Mutations in a minibinder against a SprT-like domain-containing protein

The starting design is a helical minibinder of 69 residues, modelled against a SprT-like domain-containing protein from Pseudomonadota. The target sequence may be just one domain of that protein.

Target: MLTIRGGKQYEKRIAQITIDWAISNLSLGDKKFTLRLLIQALEDCYGECLPDKRRWLSDIPYSFVIKINAGMTIRDFVSTLIHEMIHVRQYIEDTWTHDGERECEELEMFLTDKLWQSGLI

Starting design: MAKRSNGENGKVDAEEIARIRKIMLSMVKSPAAQREILEFLERSEKNLDVPFSEFLAELDKVYEEAKKQ

In silico complex, binder last:
Amino acid sequence: MLTIRGGKQYEKRIAQITIDWAISNLSLGDKKFTLRLLIQALEDCYGECLPDKRRWLSDIPYSFVIKINAGMTIRDFVSTLIHEMIHVRQYIEDTWTHDGERECEELEMFLTDKLWQSGLI
Amino acid sequence: MAKRSNGENGKVDAEEIARIRKIMLSMVKSPAAQREILEFLERSEKNLDVPFSEFLAELDKVYEEAKKQ
């Protein structure tokens, strides 16, 4: 379940494509979660991922809010979305360590290049 | 986790325009509206010294006007 608020129409279209692609490429297709994407001006970052449910508290599916900075180049926009989706996987699978950024640093560029060359964008 | 901002004022380049052209053509079906958007993108390719945020703002105006067709 994905909802997208804010941003220009082409940003919303790119976001939909990127998130659907990331769900497939991060093997999240069989996981139950909801995702709200907010495309808006951010002061100090390109994006952030905010879980609404802690993994140990209930059977309720995970729910996430991703905020992403508006007006970035397509490459930066896509790369940032992939970064935040890696965090979504970390939360769902309980695989993050420390602040979770090492895995993003290792995978973001590789996955972004893969999407960039896929023809979907 | 937030990624620290860097390069938020990226500039337009031809590869970004080419990818935006592809997306916009998929979003707009009217030939007249497509023509207006393509004309804007052609002008933008001739002036790549524009901040991407300004380019996006103008593209959105062109898109919204074209949709009214």

The binder lies against the target with its first and third helices. On helix 1, E15, E16, R19 and K22 make hydrogen bonds to target W116 and to exposed backbone around I74 and the C-terminus. Further along, I20, I23, M24 and M27 cover target I74 and the helical stretch from Q9 to I14, while S26 hydrogen-bonds to target R13. On helix 3, F52 rests on target M72 and T73, L56 and L59 meet target Y10, D60 forms a salt bridge with target K8, and Y63 lies against target Q9.

All structures and outcomes here are a prediction model's reading of the interface, and none is an experimental measurement. Each step mutates the reference, meaning the best design so far, and is compared with it.

Step 1. E15→D is computed to be neutral. The glutamate on helix 1 both hydrogen-bonds to target W116 and leans against it. Aspartate, one carbon shorter, keeps the bond but gives up the packing, while binder M1 and A2 pick up contacts with target C45 and Y46. Either acid seems able to serve W116, and the reference keeps E15.

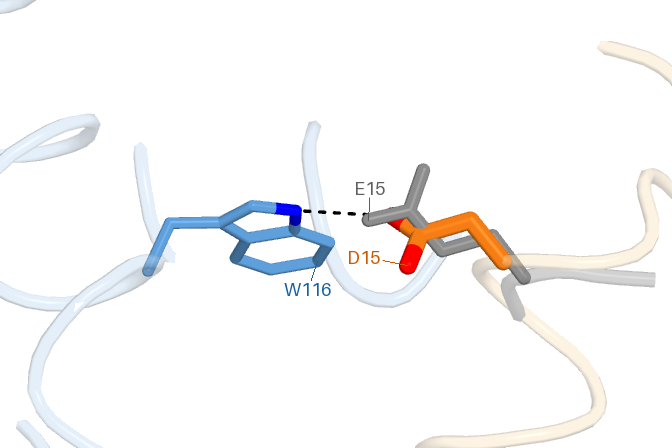
E15→D beside target W116, with the old side chain in gray, the new one in orange and target residues in blue. Only one of the repeated predictions is pictured each time, with dashes for its possible hydrogen bonds; some don't hold up in repeat predictions, and the text doesn't count them.

Step 2. With S53→A, predicted binding stays about the same. This helix 3 serine only grazes target G71, and alanine makes no lasting contact with the target. The hydroxyl apparently contributes little, and the mutation is not kept.

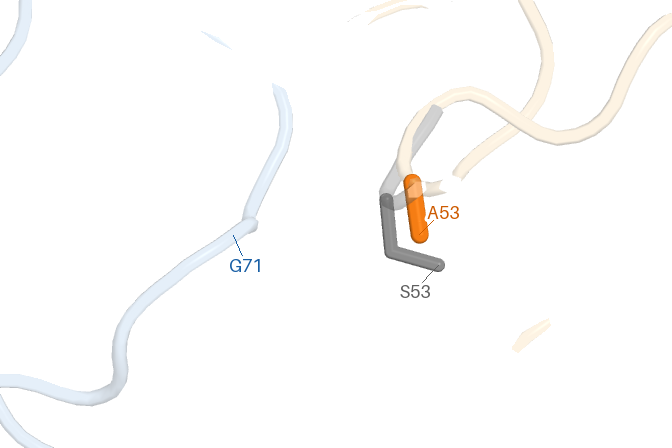
S53→A, with target G71 drawn.

Step 3. K61→R leaves the design level with the reference by the score. Neither side chain engages the target from this position on helix 3. Exchanging one positive charge for another away from the interface gives the target little to respond to, so K61 stays.

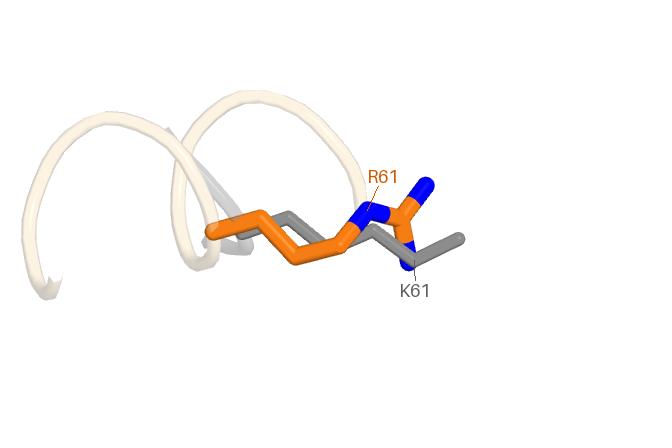
K61→R, with no target residue close enough to be drawn.

Step 4. The L59→W variant is expected to be a much weaker binder. In the reference, this helix 3 leucine sits against target Y10, a ring that binder M24, M27 and L56 also touch. With tryptophan the model cannot place the binder with confidence, so there are no reliable new contacts to examine. A plausible reading is that the large, rigid indole does not fit among the side chains already gathered around Y10. The leucine is retained.

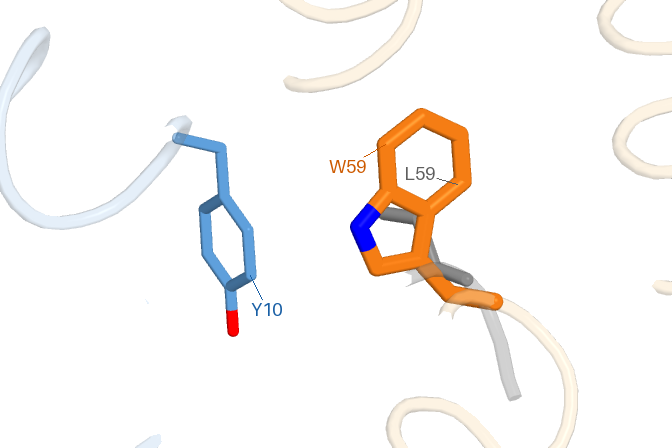
L59→W, shown with target Y10.

Step 5. R4→V makes no real difference to predicted binding. The arginine, in the binder's N-terminal loop, brushes target D44, C45 and Y46, and valine still brushes D44 and C45. Nearby, binder M1 gains a backbone-to-backbone hydrogen bond with target C49 and a contact with W96, and binder K3 bonds to target S79. These additions bring no net benefit, and the reference is unchanged.

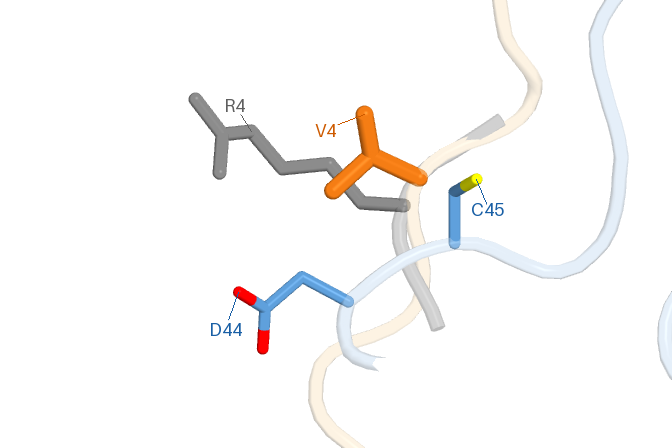
R4→V near target D44 and C45.

Step 6. L56→F is computed to be unfavorable. The leucine on helix 3 nestles against target Y10 and G71, and its backbone hydrogen-bonds to Y10. The phenylalanine variant yields no trustworthy binding geometry. The larger ring may be hard to accommodate among its present neighbors, though there are no dependable contacts to confirm this. The reference keeps L56.

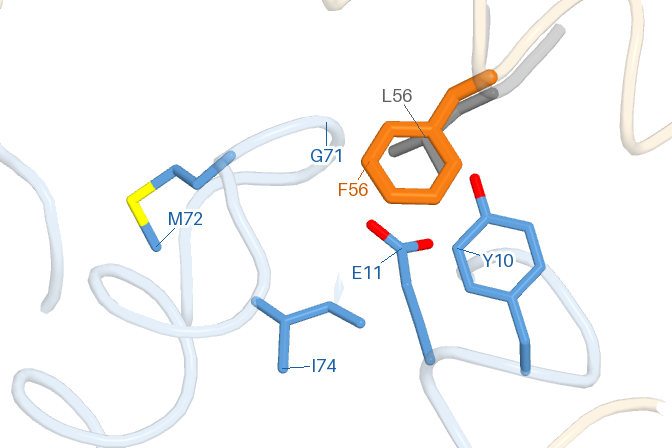
L56→F among target Y10, E11, G71, M72 and I74.

Step 7. For E8→I, the score shows essentially no change. Binder E8 lies in the N-terminal loop and skims target Y46 and N69. Isoleucine also comes near target L42 and M72, but every one of these contacts is marginal. A hydrophobic side chain generally pays off when it is buried, and this one probably stays too loosely placed. It is not adopted.

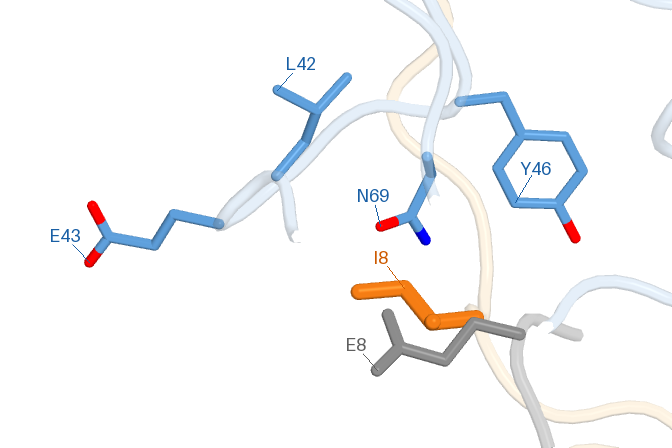
E8→I, with target L42, E43, Y46 and N69.

Step 8. F52→L is predicted to bind about as tightly as the reference. Leucine covers target M72 and T73 just as phenylalanine does, which suggests that this helix 3 position needs hydrophobic bulk more than an aromatic ring. On helix 1, E15 stops packing against target W116 and E16 loses its bond to the backbone of target R75, with no evident cost. F52 remains.

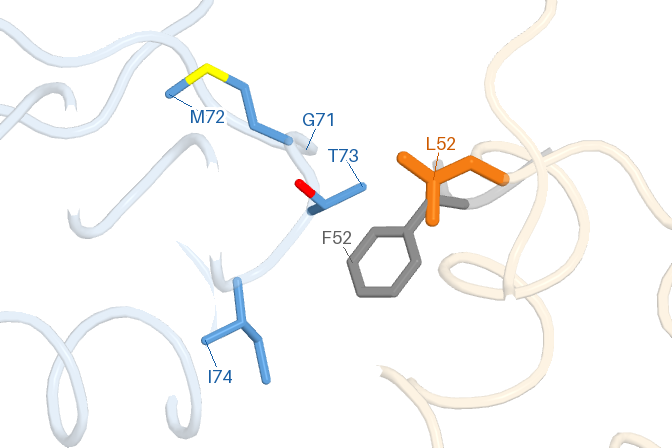
F52→L next to target G71, M72, T73 and I74.

Step 9. K22→R comes out even by the score. The helix 1 lysine donates a hydrogen bond to the backbone of target G119. Arginine, whose guanidinium group has more donors, bonds to the backbone of both G119 and I121 and lies against them as well. The fuller set of contacts brings no computed advantage, perhaps because bonds at an exposed chain end compete with water. The reference keeps the lysine.

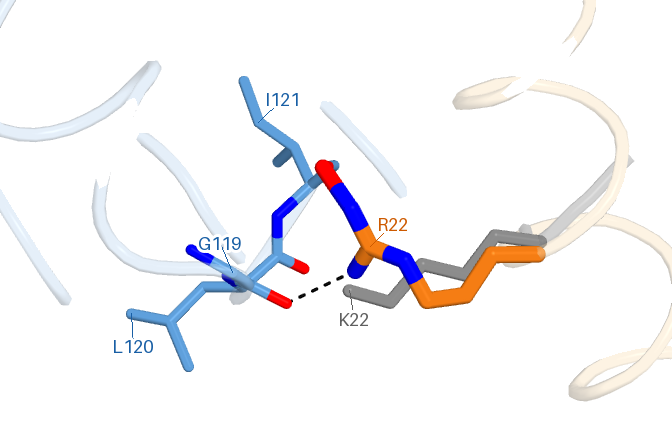
K22→R beside target G119, L120 and I121.

Step 10. R4→D is computed to be neither favorable nor unfavorable. Aspartate makes the same glancing contacts with target D44, C45 and Y46 as arginine. Binder M1 again reaches target C49 and W96, and binder A2 touches target E48. Since the charge can be reversed next to the acidic D44 without a penalty, R4 is unlikely to supply an important electrostatic attraction. The mutation is set aside.

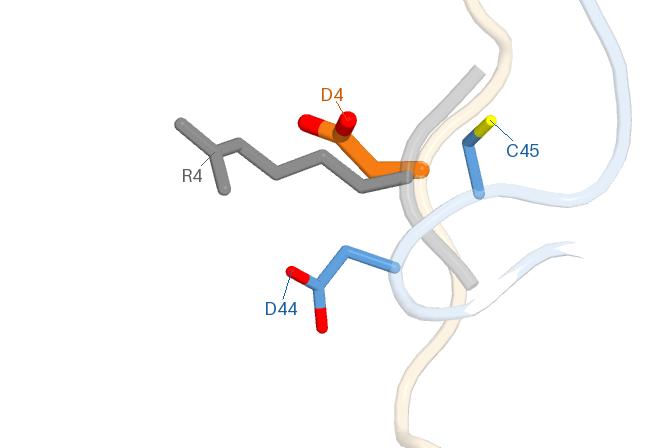
R4→D, with target D44 and C45 drawn.

Step 11. The R4→Q variant is expected to be an equally strong binder. Glutamine stays at the fringe of target D44, C45 and Y46, while binder M1 bonds to the backbone of target C49, A2 meets E48 and K3 bonds to S79. Positive, negative, neutral polar and hydrophobic side chains all fare alike at position 4, which suggests a loosely held loop. R4 stays in the reference.

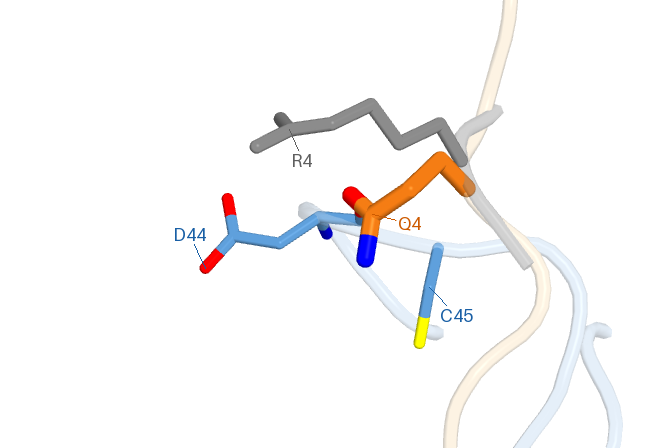
R4→Q alongside target D44 and C45.

Step 12. With E16→I, the design is predicted to bind more weakly. The helix 1 glutamate lies across target T73 and I74 and hydrogen-bonds to the backbone of I74 and R75. Those residues begin a target helix, where free backbone NH groups make good partners for a carboxylate. Isoleucine cannot accept such bonds, and the model finds no convincing placement for the variant. Loss of this polar anchor is the likely cause, and E16 is retained.

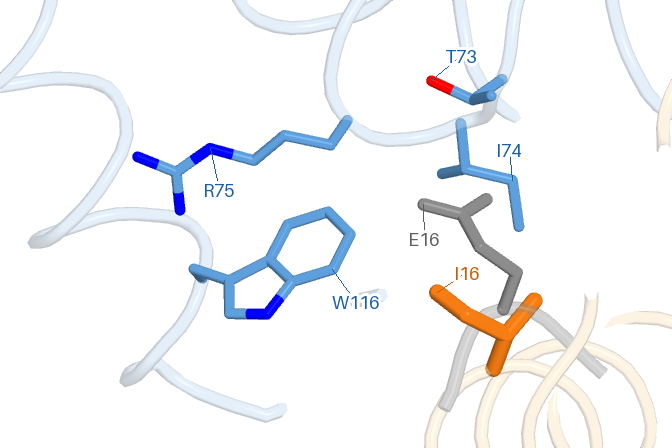
E16→I, shown with target T73, I74, R75 and W116.

Step 13. E64→N is superior by the score and becomes the reference. Neither residue holds a stable contact with the target from this spot on helix 3, so the visible changes lie elsewhere. Binder I20 now reaches target Y10, L56 reaches target E11, and D60 bonds to the backbone of target Q9. Meanwhile L59 leaves Y10, and the salt bridge between D60 and target K8 is lost. Removing a negative charge may let the helix settle differently, but the contacts do not establish why the result improves.

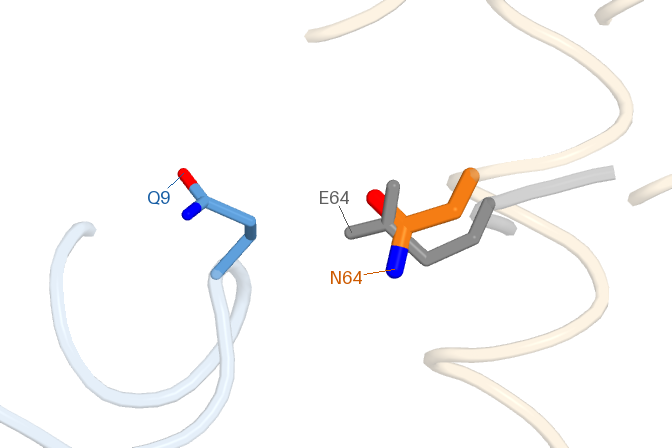
E64→N, with target Q9 drawn.

Step 14. K3→G is inferior to the new reference by the score. The loop lysine has only a light touch on target C45 and Y46, and glycine has no persistent contact. Binder D60 regains its salt bridge with target K8 but loses its bond to Q9, and I20 comes away from target Y10, partly undoing the shifts of step 13. Glycine may make the loop more mobile, although the local contacts are too faint to explain the decline. K3 is kept.

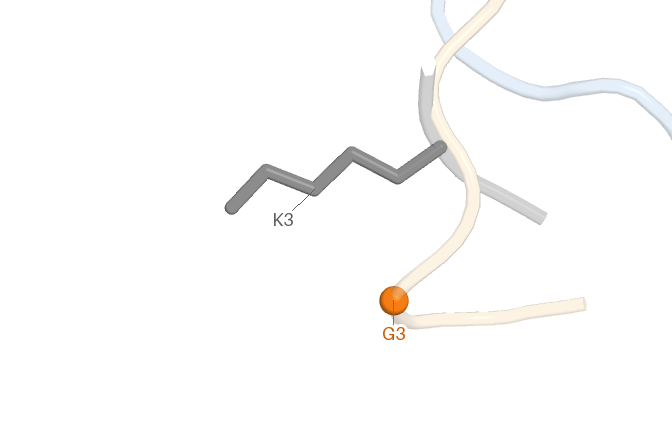
K3→G, with the old binder laid onto the new pose and no target residue near enough to draw.

Step 15. The I20→F variant is expected to be a stronger binder. Both side chains extend from helix 1 to touch target Y10 and I74, so the partners are the same. The broader phenyl ring probably fills the space between the aromatic and the aliphatic side chain more completely. Binder K22 gains packing against target I121 as R19 loses it, and the L56 contact with target E11 and the D60 bond to target Q9 both disappear. F20 joins N64 in the reference.

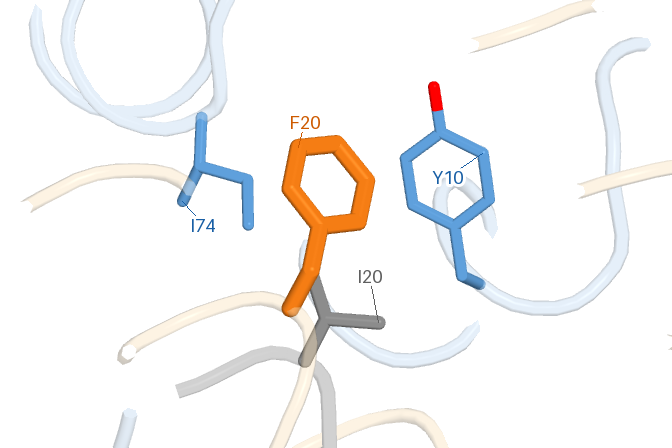
I20→F with target Y10 and I74.

Step 16. S5→Y has no appreciable effect on predicted binding. The serine, in the N-terminal loop, hydrogen-bonds through its backbone to target Y46. Tyrosine replaces that bond with packing against target D44 and Y46, while binder A2 loses touch with target H83 and R4 with Y46. The gains and losses appear to cancel, and S5 stays.

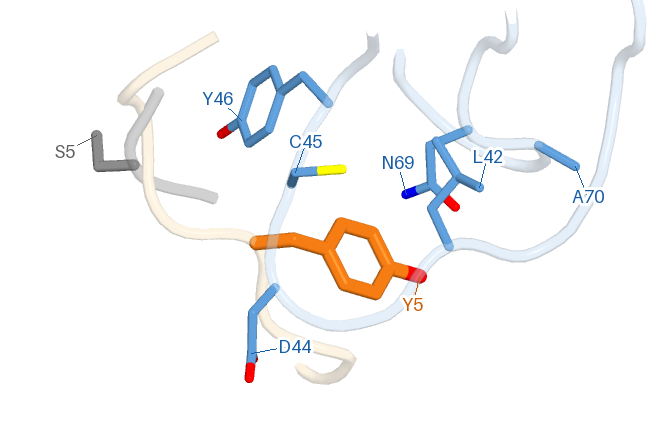
S5→Y, with the old binder laid onto the new pose and target L42, D44, C45, Y46, N69 and A70 drawn.

Step 17. F20→Y is predicted to bind more weakly than the reference. Tyrosine still touches target Y10 and I74. Elsewhere, binder M24 gains a contact with Y10 and binder A2 loses one with target H83. The only chemical difference is a hydroxyl, which makes no hydrogen bond to the target. The inference is that this site welcomes a nonpolar ring but penalizes a polar tip left without a partner. The phenylalanine is retained.

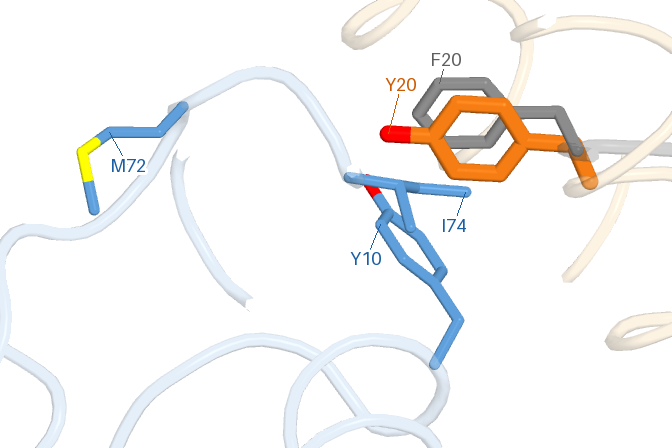
F20→Y among target Y10, M72 and I74.

Step 18. L56→F, now made alongside F20 and N64, is computed to be favorable and becomes the reference. Leucine touches target Y10 and G71, and phenylalanine keeps both while extending to K8 and E11. Binder D60 gains a hydrogen bond to Y10, M24 settles against that ring, and K22 bonds to the backbone of target I121. Binder I23 draws away from target Y10 and R13. The same mutation was unfavorable in step 6, so its value depends on the rest of the binder. F20 also touches Y10 and may help seat the new ring, but no variant separates its influence from that of N64.

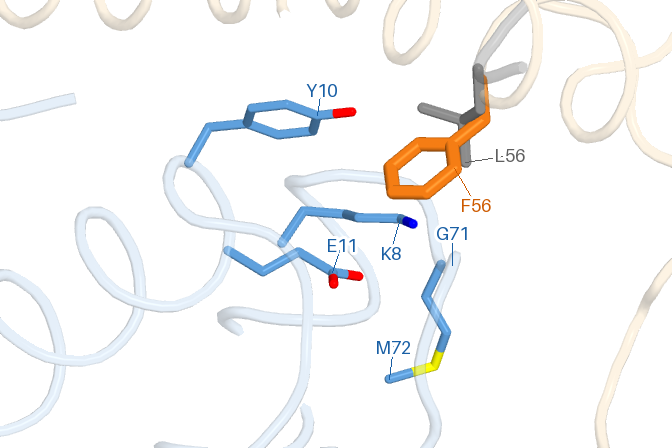
L56→F, with target K8, Y10, E11, G71 and M72.

The best design overall is I20→F/L56→F/E64→N. It is predicted to bind much more tightly than the starting design, and its interface is modelled with confidence.

Final design: MAKRSNGENGKVDAEEIARFRKIMLSMVKSPAAQREILEFLERSEKNLDVPFSEFFAELDKVYNEAKKQ

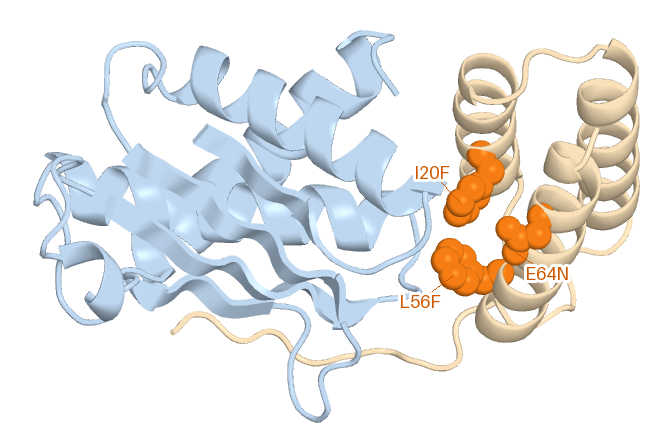
The whole final complex, with the target in pale blue, the binder in pale orange and the side chains that differ from the start as orange spheres.

The predictions favor a binder that encloses target Y10 in hydrophobic side chains. In the final design these come from F20, M24 and M27 on helix 1 and from F56, L59 and Y63 on helix 3. Phenylalanine is the best of the residues tried at position 20, where it spans target Y10 and I74. At position 56 it is favored with F20 and N64 present, and disfavored in the starting design. Position 59 prefers leucine to tryptophan, while either phenylalanine or leucine at 52 covers target M72 and T73. Asparagine is favored over glutamate at 64, apparently through an indirect effect.

Around this core, the modelled interface relies on polar partners. Binder E16 meets the backbone of target I74 and R75, and either acid at 15 bonds to target W116. R19 and a basic residue at 22 engage the target's C-terminal backbone. Binder S26 bonds to target R13, and D60 to target K8 and Y10, though R19, S26 and D60 are never mutated. The predictions argue against tryptophan at 59, isoleucine at 16, tyrosine at 20 and glycine at 3. They offer no reward for the substitutions tried at 53 and 61, or for the extra peripheral contacts that come with changes at loop positions 4, 5 and 8.